Mutating a nanobody against an Oceanospirillum globin

A phenylalanine lies on a helix of the Oceanospirillum globin, offering a hydrophobic ring on a surface otherwise rich in charged side chains. This surface is the target of a nanobody, the binder, which is mutated here in successive trials, each compared with the best design so far, called the parent. Nothing is measured in the laboratory: all structures and effects on binding are computational predictions. Residues are numbered sequentially along each chain, not by an antibody scheme.

The target sequence is MTTEAKQDPRPYGTEDASFQAAGGEEGIKKLVDAFYKAMDTLPEAKRIRDMHDADLTVSADKLYRFLCGWLGGPTLFREKYGPIAIPRAHAHLDIGIAERDAWLLCMKEALKDQDYADDFKEYLMAQLFRPAEFCRTRD

The starting binder is QVQLVESGGGLVQAGGSLRLSCAASGFTDDLYDMYWYRQAPGKEREWVAAIFSSGRYTEYADSVKGRFTISRDNAKNTVYLQMNSLKPEDTAVYYCYVLDSRSYWGQGTQVTVSA

In silico complex, binder last:
């Protein structure tokens, strides 16, 4: 693969194609920063924001590292925080449809600010829906 | 403003089919994602299907995969849920949902599947 050709024939979800489409580590960092900014500002996100510490530094680092590996890039979450167990990590939280949707809304809002291809933005929302739904513990 | 209008619900015997529609209006573009949810009496609301902005990507809950098909007609701003091989377990109020800048819910349409 060569980054200079700007022709990536690989579909998203193949090797690191999604990671590169997200702008690598730098691009994912910007996405995560925008995501938590949306969580601080959207009224729909108040409940999920209140589940986080006042300082979002650790949460942002966790999401950033998770997304890098999840998109086919380096497994940064495992390197720093160990194995990923998304449903188990959220089992103690009161997460209903409103909270799951608020999480997705924050991501949708964050994507508006990114210089990503429209089909990648669509792909990412589609792929994140299942793990977000898996975290629900009630309606 | 934004409005979601559901239709197509009703009473049907097991093994039958229904087609639900959700017409959306008041959005400034067509990049919104649309979802179907359902809620049976005494149960939590559950996700059924999702279709994303271009219609290229769809996702289905395991309980409906192979029986339900979600589609969209962006010229009409309408999403459809074709429900085949219906079972009594599919009895629920079905809700249309749009995620775009804000969360938007329809009022729901009742689907009742008799044995």
């Amino acid at each position: 693969m060569t980054t200079e050709a700007k022709q990536d024939p690989r579909p998203y979800g193949t090797e690191d194609a999604s990671f590169q489409a997200a702008g690598g580590e730098e691009g994912i960092k910007k996405l995560v920063d925008a995501f938590y900014k949306a969580m601080d500002t959207l009224p729909e996100a108040k409940r999920i924001r209140d589940m986080h510490d006042a300082d979002l530094t650790v949460s942002a680092d966790k999401l950033y590292r998770f997304l890098c590996g999840w998109l086919g890039g380096p497994t940064l979450f495992r390197e720093k925080y160990g194995p990923i167990a998304i449903p188990r990590a959220h089992a103690h939280l009161d997460i209903g449809i409103a909270e799951r949707d608020a999480w997705l809304l924050c991501m949708k809002e964050a994507l508006k600010d990114q210089d990503y291809a429209d089909d990648f933005k669509e792909y990412l929302m589609a792929q994140l829906f299942r793990p977000a739904e898996f975290c629900r513990t009630r309606d | 403003q934004v409005q979601l209008v559901e239709s197509g619900g009703g009473l049907v015997q097991a093994g039958g089919s229904l087609r639900l529609s959700c017409a959306a209006s008041g959005f400034t573009d067509d990049l919104y994602d649309m979802y179907w949810y359902r809620q049976a009496p005494g149960k939590e609301r559950e996700w059924v299907a999702a279709i994303f902005s271009s219609g290229r990507y769809t996702e289905y809950a395991d309980s409906v995969k192979g029986r339900f098909t979600i589609s969209r007609d962006n010229a009409k701003n309408t999403v459809y849920l074709q429900m085949n091989s219906l079972k009594p377990e599919d009895t629920a109020v079905y809700y249309c949902y749009v995620l775009d800048s804000r969360s938007y819910w329809g009022q729901g349409t009742q689907v009742t599947v008799s044995a």

Trial 1 makes the mutation Y57K in CDR2, where the binder's Tyr57 packs against target Glu122, Tyr123 and Ala126. With lysine introduced, the predicted affinity falls sharply. The variant cannot be placed on the target with confidence, so its contacts are unknown. Lysine might seem a good partner for Glu122, but a thin, charged chain probably cannot replace a flat ring lying against a helix.

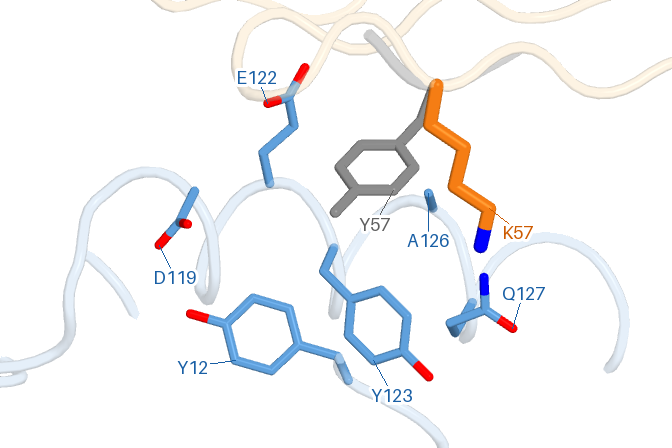
Y57K is overlaid on the parent's pose near target Glu122, Tyr123 and Ala126, with the old side chain in gray, the new one in orange and target residues in blue. Only one of the repeated predictions is pictured each time, with dashes for its possible hydrogen bonds; a bond that most other predictions lack is treated as absent in the text.

Trial 2 tests S54N, also in CDR2. The binder's Ser54 hydrogen bonds to target Glu122 through both backbone and side chain. Predicted binding after the mutation is much worse than that of the parent, and no reliable complex emerges. Asparagine can also donate hydrogen bonds, but its larger amide may not fit where the loop approaches the glutamate.

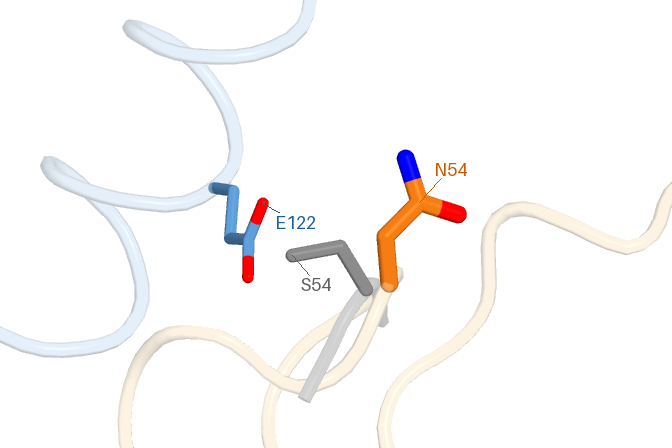
S54N is shown beside target Glu122.

Trial 3 combines Y57D/L99E. Besides the binder's Tyr57, this replaces its CDR3 residue Leu99, which rests on target Leu104, Leu105 and Lys108. The pair is evaluated, and the prediction is strongly unfavorable. The binding arrangement becomes uncertain. Both mutations put a carboxylate, which is costly to remove from water, into a largely nonpolar contact, and either could be responsible.

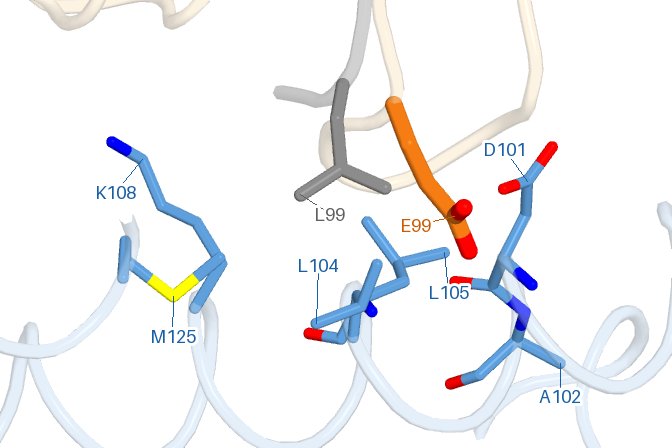
L99E is overlaid on the parent's pose near target Asp101, Leu104, Leu105 and Lys108.

Trial 4 introduces S101E in CDR3, where the binder's Ser101 hydrogen bonds to target Lys112. The computed affinity drops steeply, leaving no dependable model of the complex. A salt bridge with the lysine looks possible on paper, but target Glu109 is also nearby and may repel the longer, acidic side chain.

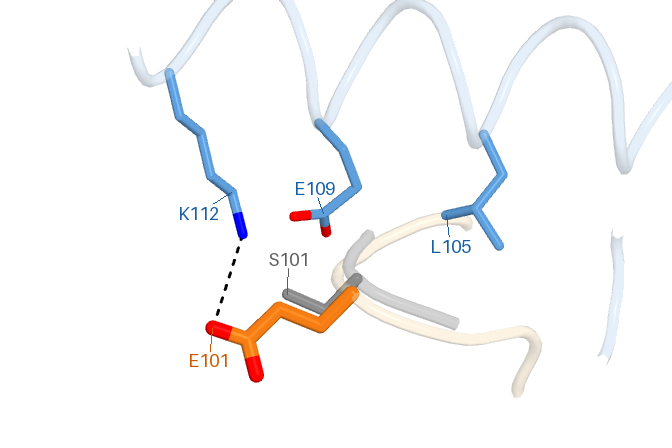
S101E is shown with target Leu105, Glu109 and Lys112.

Trial 5 removes a hydroxyl group from CDR3 with Y97F. The binder's Tyr97 both packs against target Asp101 and hydrogen bonds to it. Modelled binding is better than that of the parent, and Y97F is carried forward. The ring still touches Asp101 without the hydrogen bond, while binder Ser103 gains one to target Glu44. The hydroxyl was apparently dispensable, perhaps because binder Tyr37 already provides a partner for the aspartate.

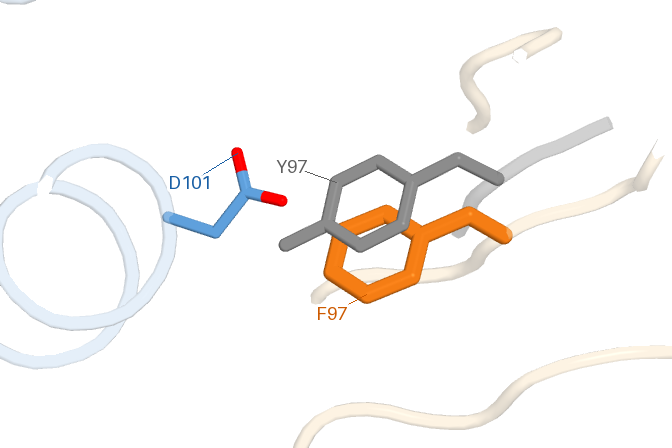
Y97F is shown next to target Asp101.

Trial 6 shortens the same residue with F97V, removing the ring that lies against target Asp101. The predicted effect is favorable, and this variant becomes the parent. Valine makes no lasting contact with the target, but other binder residues adjust. Trp47 reaches target Glu133, Ser101 hydrogen bonds to Glu109, Leu99 trades Leu104 and Leu105 for Asp101, and Arg102 leaves Pro43. Less bulk at position 97 may let the surrounding surface settle more comfortably.

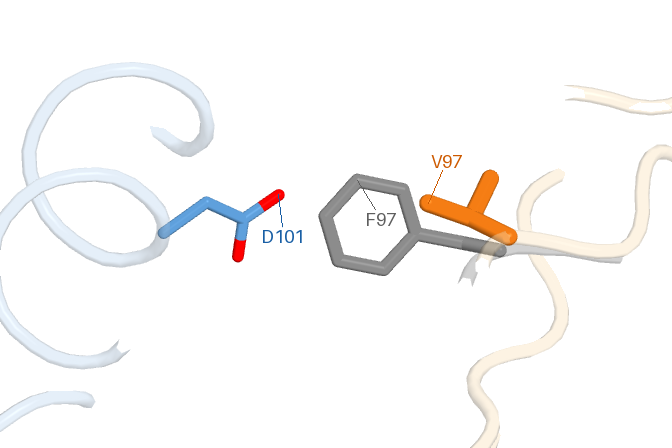
F97V is shown with target Asp101.

Trial 7 applies Y57E to the binder tyrosine that covers target Glu122, Tyr123 and Ala126. With glutamate in its place, the expected affinity falls a long way, and the docking is no longer trustworthy. Repulsion from Glu122 may contribute, but since lysine also fares badly here, loss of the ring's packing is the simpler explanation.

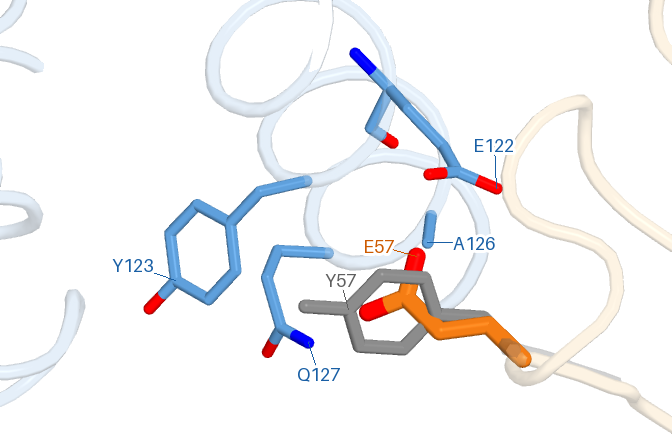
Y57E is overlaid on the parent's pose beside target Glu122, Tyr123, Ala126 and Gln127.

Trial 8 pairs Y57R/R102E. The binder's Tyr57 holds its usual place on the helix, while Arg102 in CDR3 now only grazes target Glu44 and Leu105. Predicted binding is far worse than that of the parent, with no convincing complex to inspect. Arginine may be another poor substitute for the ring, and the new glutamate may be repelled by target Glu44. The trial cannot separate these effects.

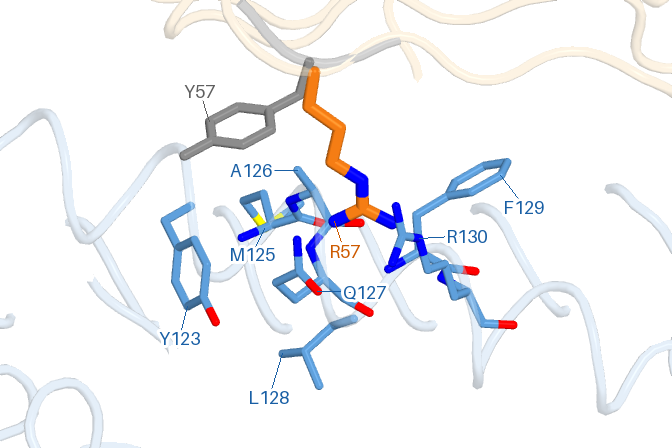
Y57R is overlaid on the parent's pose among target Tyr123, Ala126, Gln127, Phe129 and Arg130.

Trial 9 joins S54N/Y57W, altering two binder residues that meet target Glu122, the serine by hydrogen bonding and the tyrosine by packing. The computed verdict is strongly unfavorable, and the position of the binder is again unresolved. Tryptophan preserves aromatic character, but S54N alone was enough to cause a large predicted loss in an earlier parent. Whether a bigger ring is tolerated at position 57 therefore remains open.

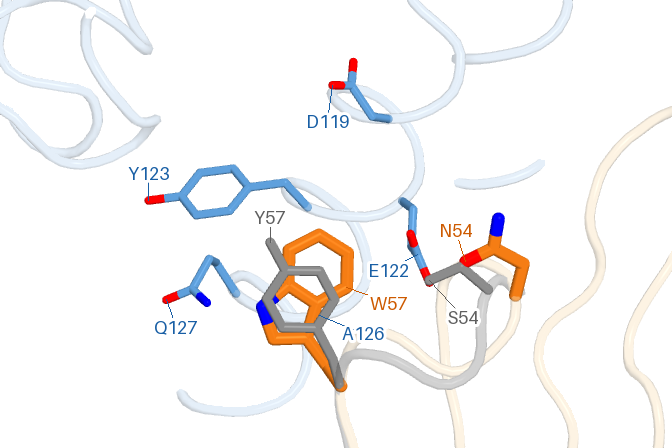
S54N/Y57W is overlaid on the parent's pose near target Asp119, Glu122, Tyr123 and Ala126.

Trial 10 makes M34N in CDR1, at a binder methionine that has no persistent contact with the target. The predicted affinity falls sharply, and no credible binding mode is found. Interface contacts do not explain this. The residue at this position usually points into the nanobody core, so a polar replacement may disturb the support for the loop.

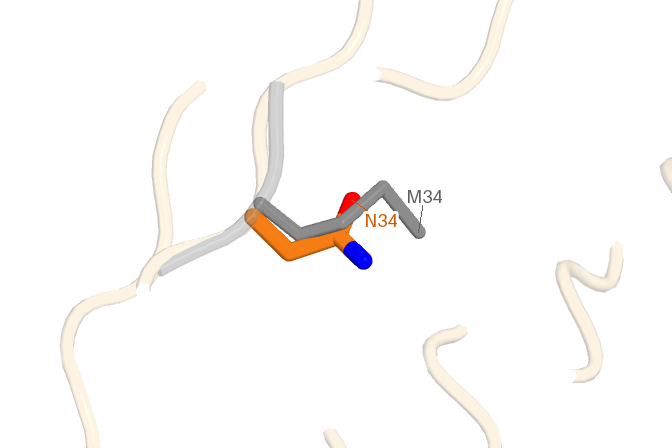
M34N is shown with no target residue close enough to be drawn.

Trial 11 tests S54G, removing the binder hydroxyl that hydrogen bonds to target Glu122. Binding is predicted to be better than that of the parent, and the glycine is kept. Position 54 retains its backbone hydrogen bond to Glu122, the backbones of binder Gly55 and Arg56 join it, and Arg56 also packs against the glutamate. Binder Ser53 and Phe52 lose their contacts with it. Together with the asparagine result, this suggests a tight turn in which a minimal residue helps the backbone wrap around the carboxylate.

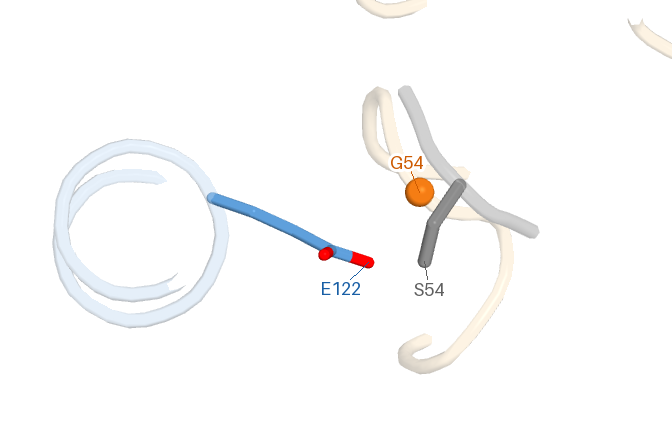
S54G is shown beside target Glu122.

Trial 12 examines R56F in the same loop. The binder's Arg56 engages target Glu122 through a salt bridge, packing and a backbone hydrogen bond. The predicted effect is highly unfavorable, and the variant has no well-defined placement. Phenylalanine cannot form the salt bridge, and its ring probably suits this acidic spot poorly.

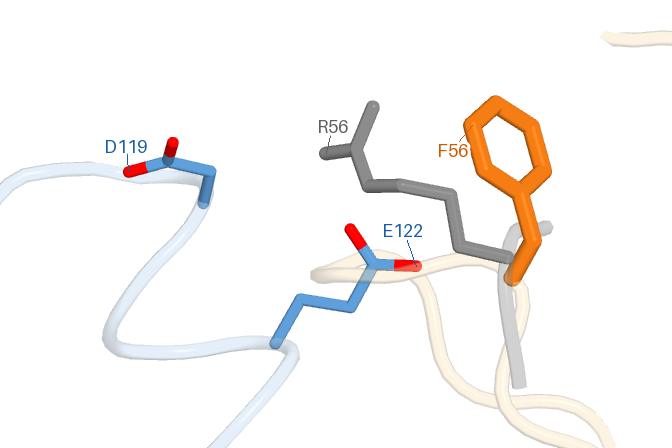
R56F is overlaid on the parent's pose near target Asp119 and Glu122.

Trial 13 combines D33I/R102K. The binder's Asp33, in CDR1, forms a salt bridge with target Lys108, while Arg102 brushes target Glu44 and Leu105. With both mutations introduced, the modelled affinity rises, and the pair passes into the parent. Ile33 lightly touches target Leu104 and Met125, and Lys102 packs against target Glu44. Binder Asp29 now forms salt bridges with Lys108 and Lys112, although it also approaches the like charge of Glu109.

Elsewhere, binder Asp100 moves away from target Glu109, and binder Leu31 and Arg56 lose their packing on Asp118 and Glu122, respectively. A plausible reading is that Asp29 takes over the charge pairing while a nonpolar residue faces the nonpolar patch, but neither mutation can be credited alone.

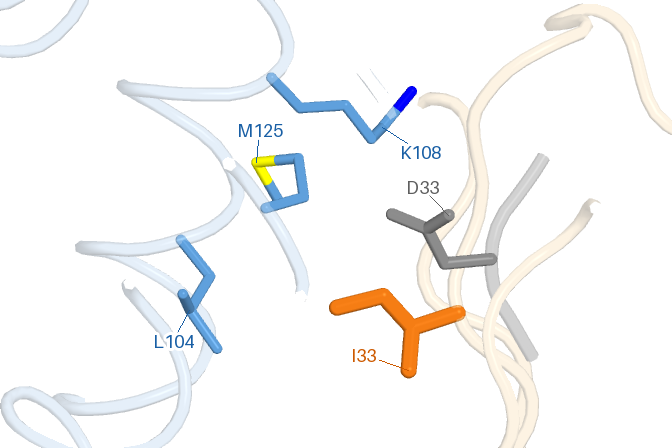
D33I is shown with target Leu104, Lys108 and Met125.

Trial 14 introduces Y35K in CDR1. The binder's Tyr35 packs against target Arg100, Asp101 and Phe129, the phenylalanine of the opening, and hydrogen bonds to Asp101. Predicted binding is much worse than that of the parent. Lys35 forms a salt bridge with Asp101 and still touches Phe129, but it lies close to the positive Arg100. Binder Tyr60 and Asp62 gain contacts with target Arg130, and binder Glu44 with target Asp139. These additions apparently cannot offset the repulsion and the missing ring.

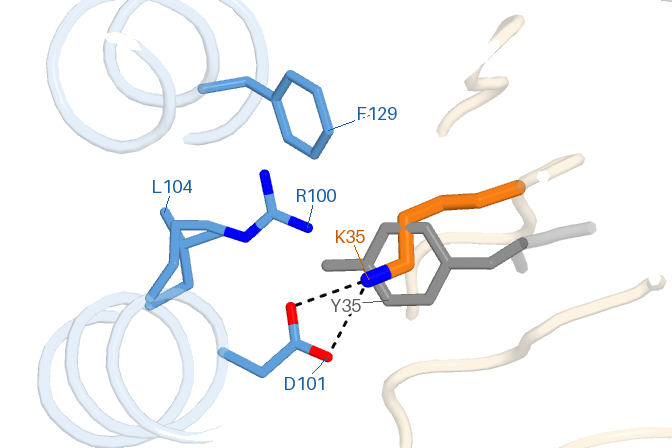
Y35K is shown among target Arg100, Asp101, Leu104 and Phe129.

Trial 15 makes E59W in CDR2, where the binder's Glu59 packs against target Phe129 and Arg130 and forms a salt bridge with the latter. The predicted effect is neutral, so the parent is retained. Trp59 packs on the same residues and hydrogen bonds to the backbone of target Ala126, which may roughly repay the lost salt bridge.

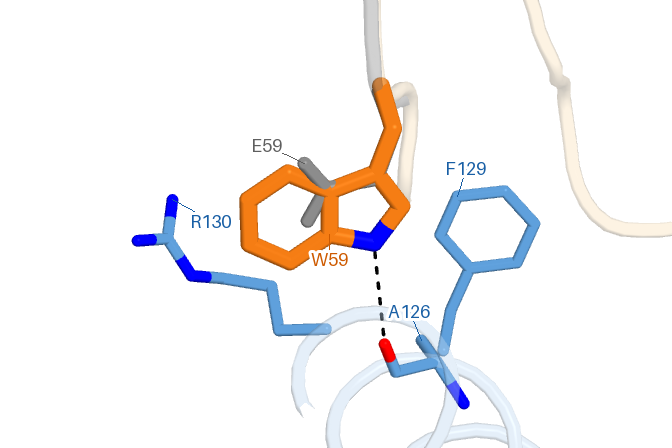
E59W is shown with target Ala126, Phe129 and Arg130.

The best design overall is the one from trial 13, carrying D33I/S54G/Y97V/R102K. Its interface is modelled with confidence, and it is predicted to bind far better than the starting nanobody.

Its sequence is QVQLVESGGGLVQAGGSLRLSCAASGFTDDLYIMYWYRQAPGKEREWVAAIFSGGRYTEYADSVKGRFTISRDNAKNTVYLQMNSLKPEDTAVYYCVVLDSKSYWGQGTQVTVSA

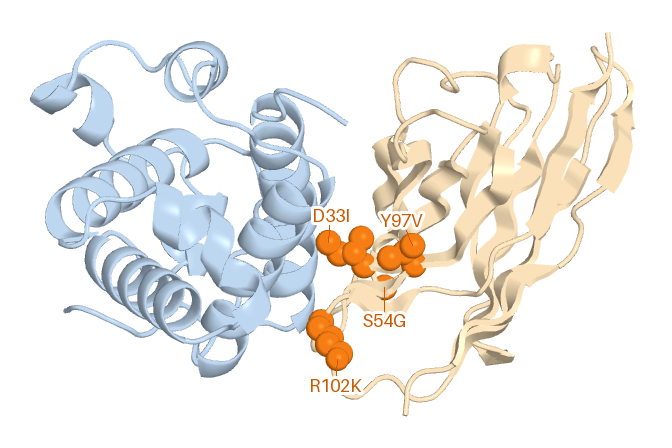
The final complex is shown with the target in pale blue, the binder in pale orange and the side chains that differ from the start as orange spheres.

Against this globin, the predictions favor a binder that surrounds target Phe129 and covers the neighboring helical surface with aromatic rings, here Tyr35, Trp47, Phe52 and Tyr57. Binder Leu31 and Leu99 extend the packing over the target's Met125, Leu111, Leu104 and Leu105. Polar partners complete the site: binder Tyr35 and Tyr37 for target Asp101, binder Asp29 for target Lys108 and Lys112, and the CDR2 backbone for target Glu122, with glycine preferred at position 54 and arginine over phenylalanine at 56. Binder position 97 does best with the smaller, nonpolar valine, while position 59 accepts glutamate or tryptophan against target Arg130.

The predictions argue against charged replacements for binder Tyr35 or Tyr57, asparagine at position 54 or in place of Met34, and glutamate at position 101. Because opposite charges lie side by side on this target, a possible salt bridge is worth pursuing only after considering the neighboring charges and the packing it would cost.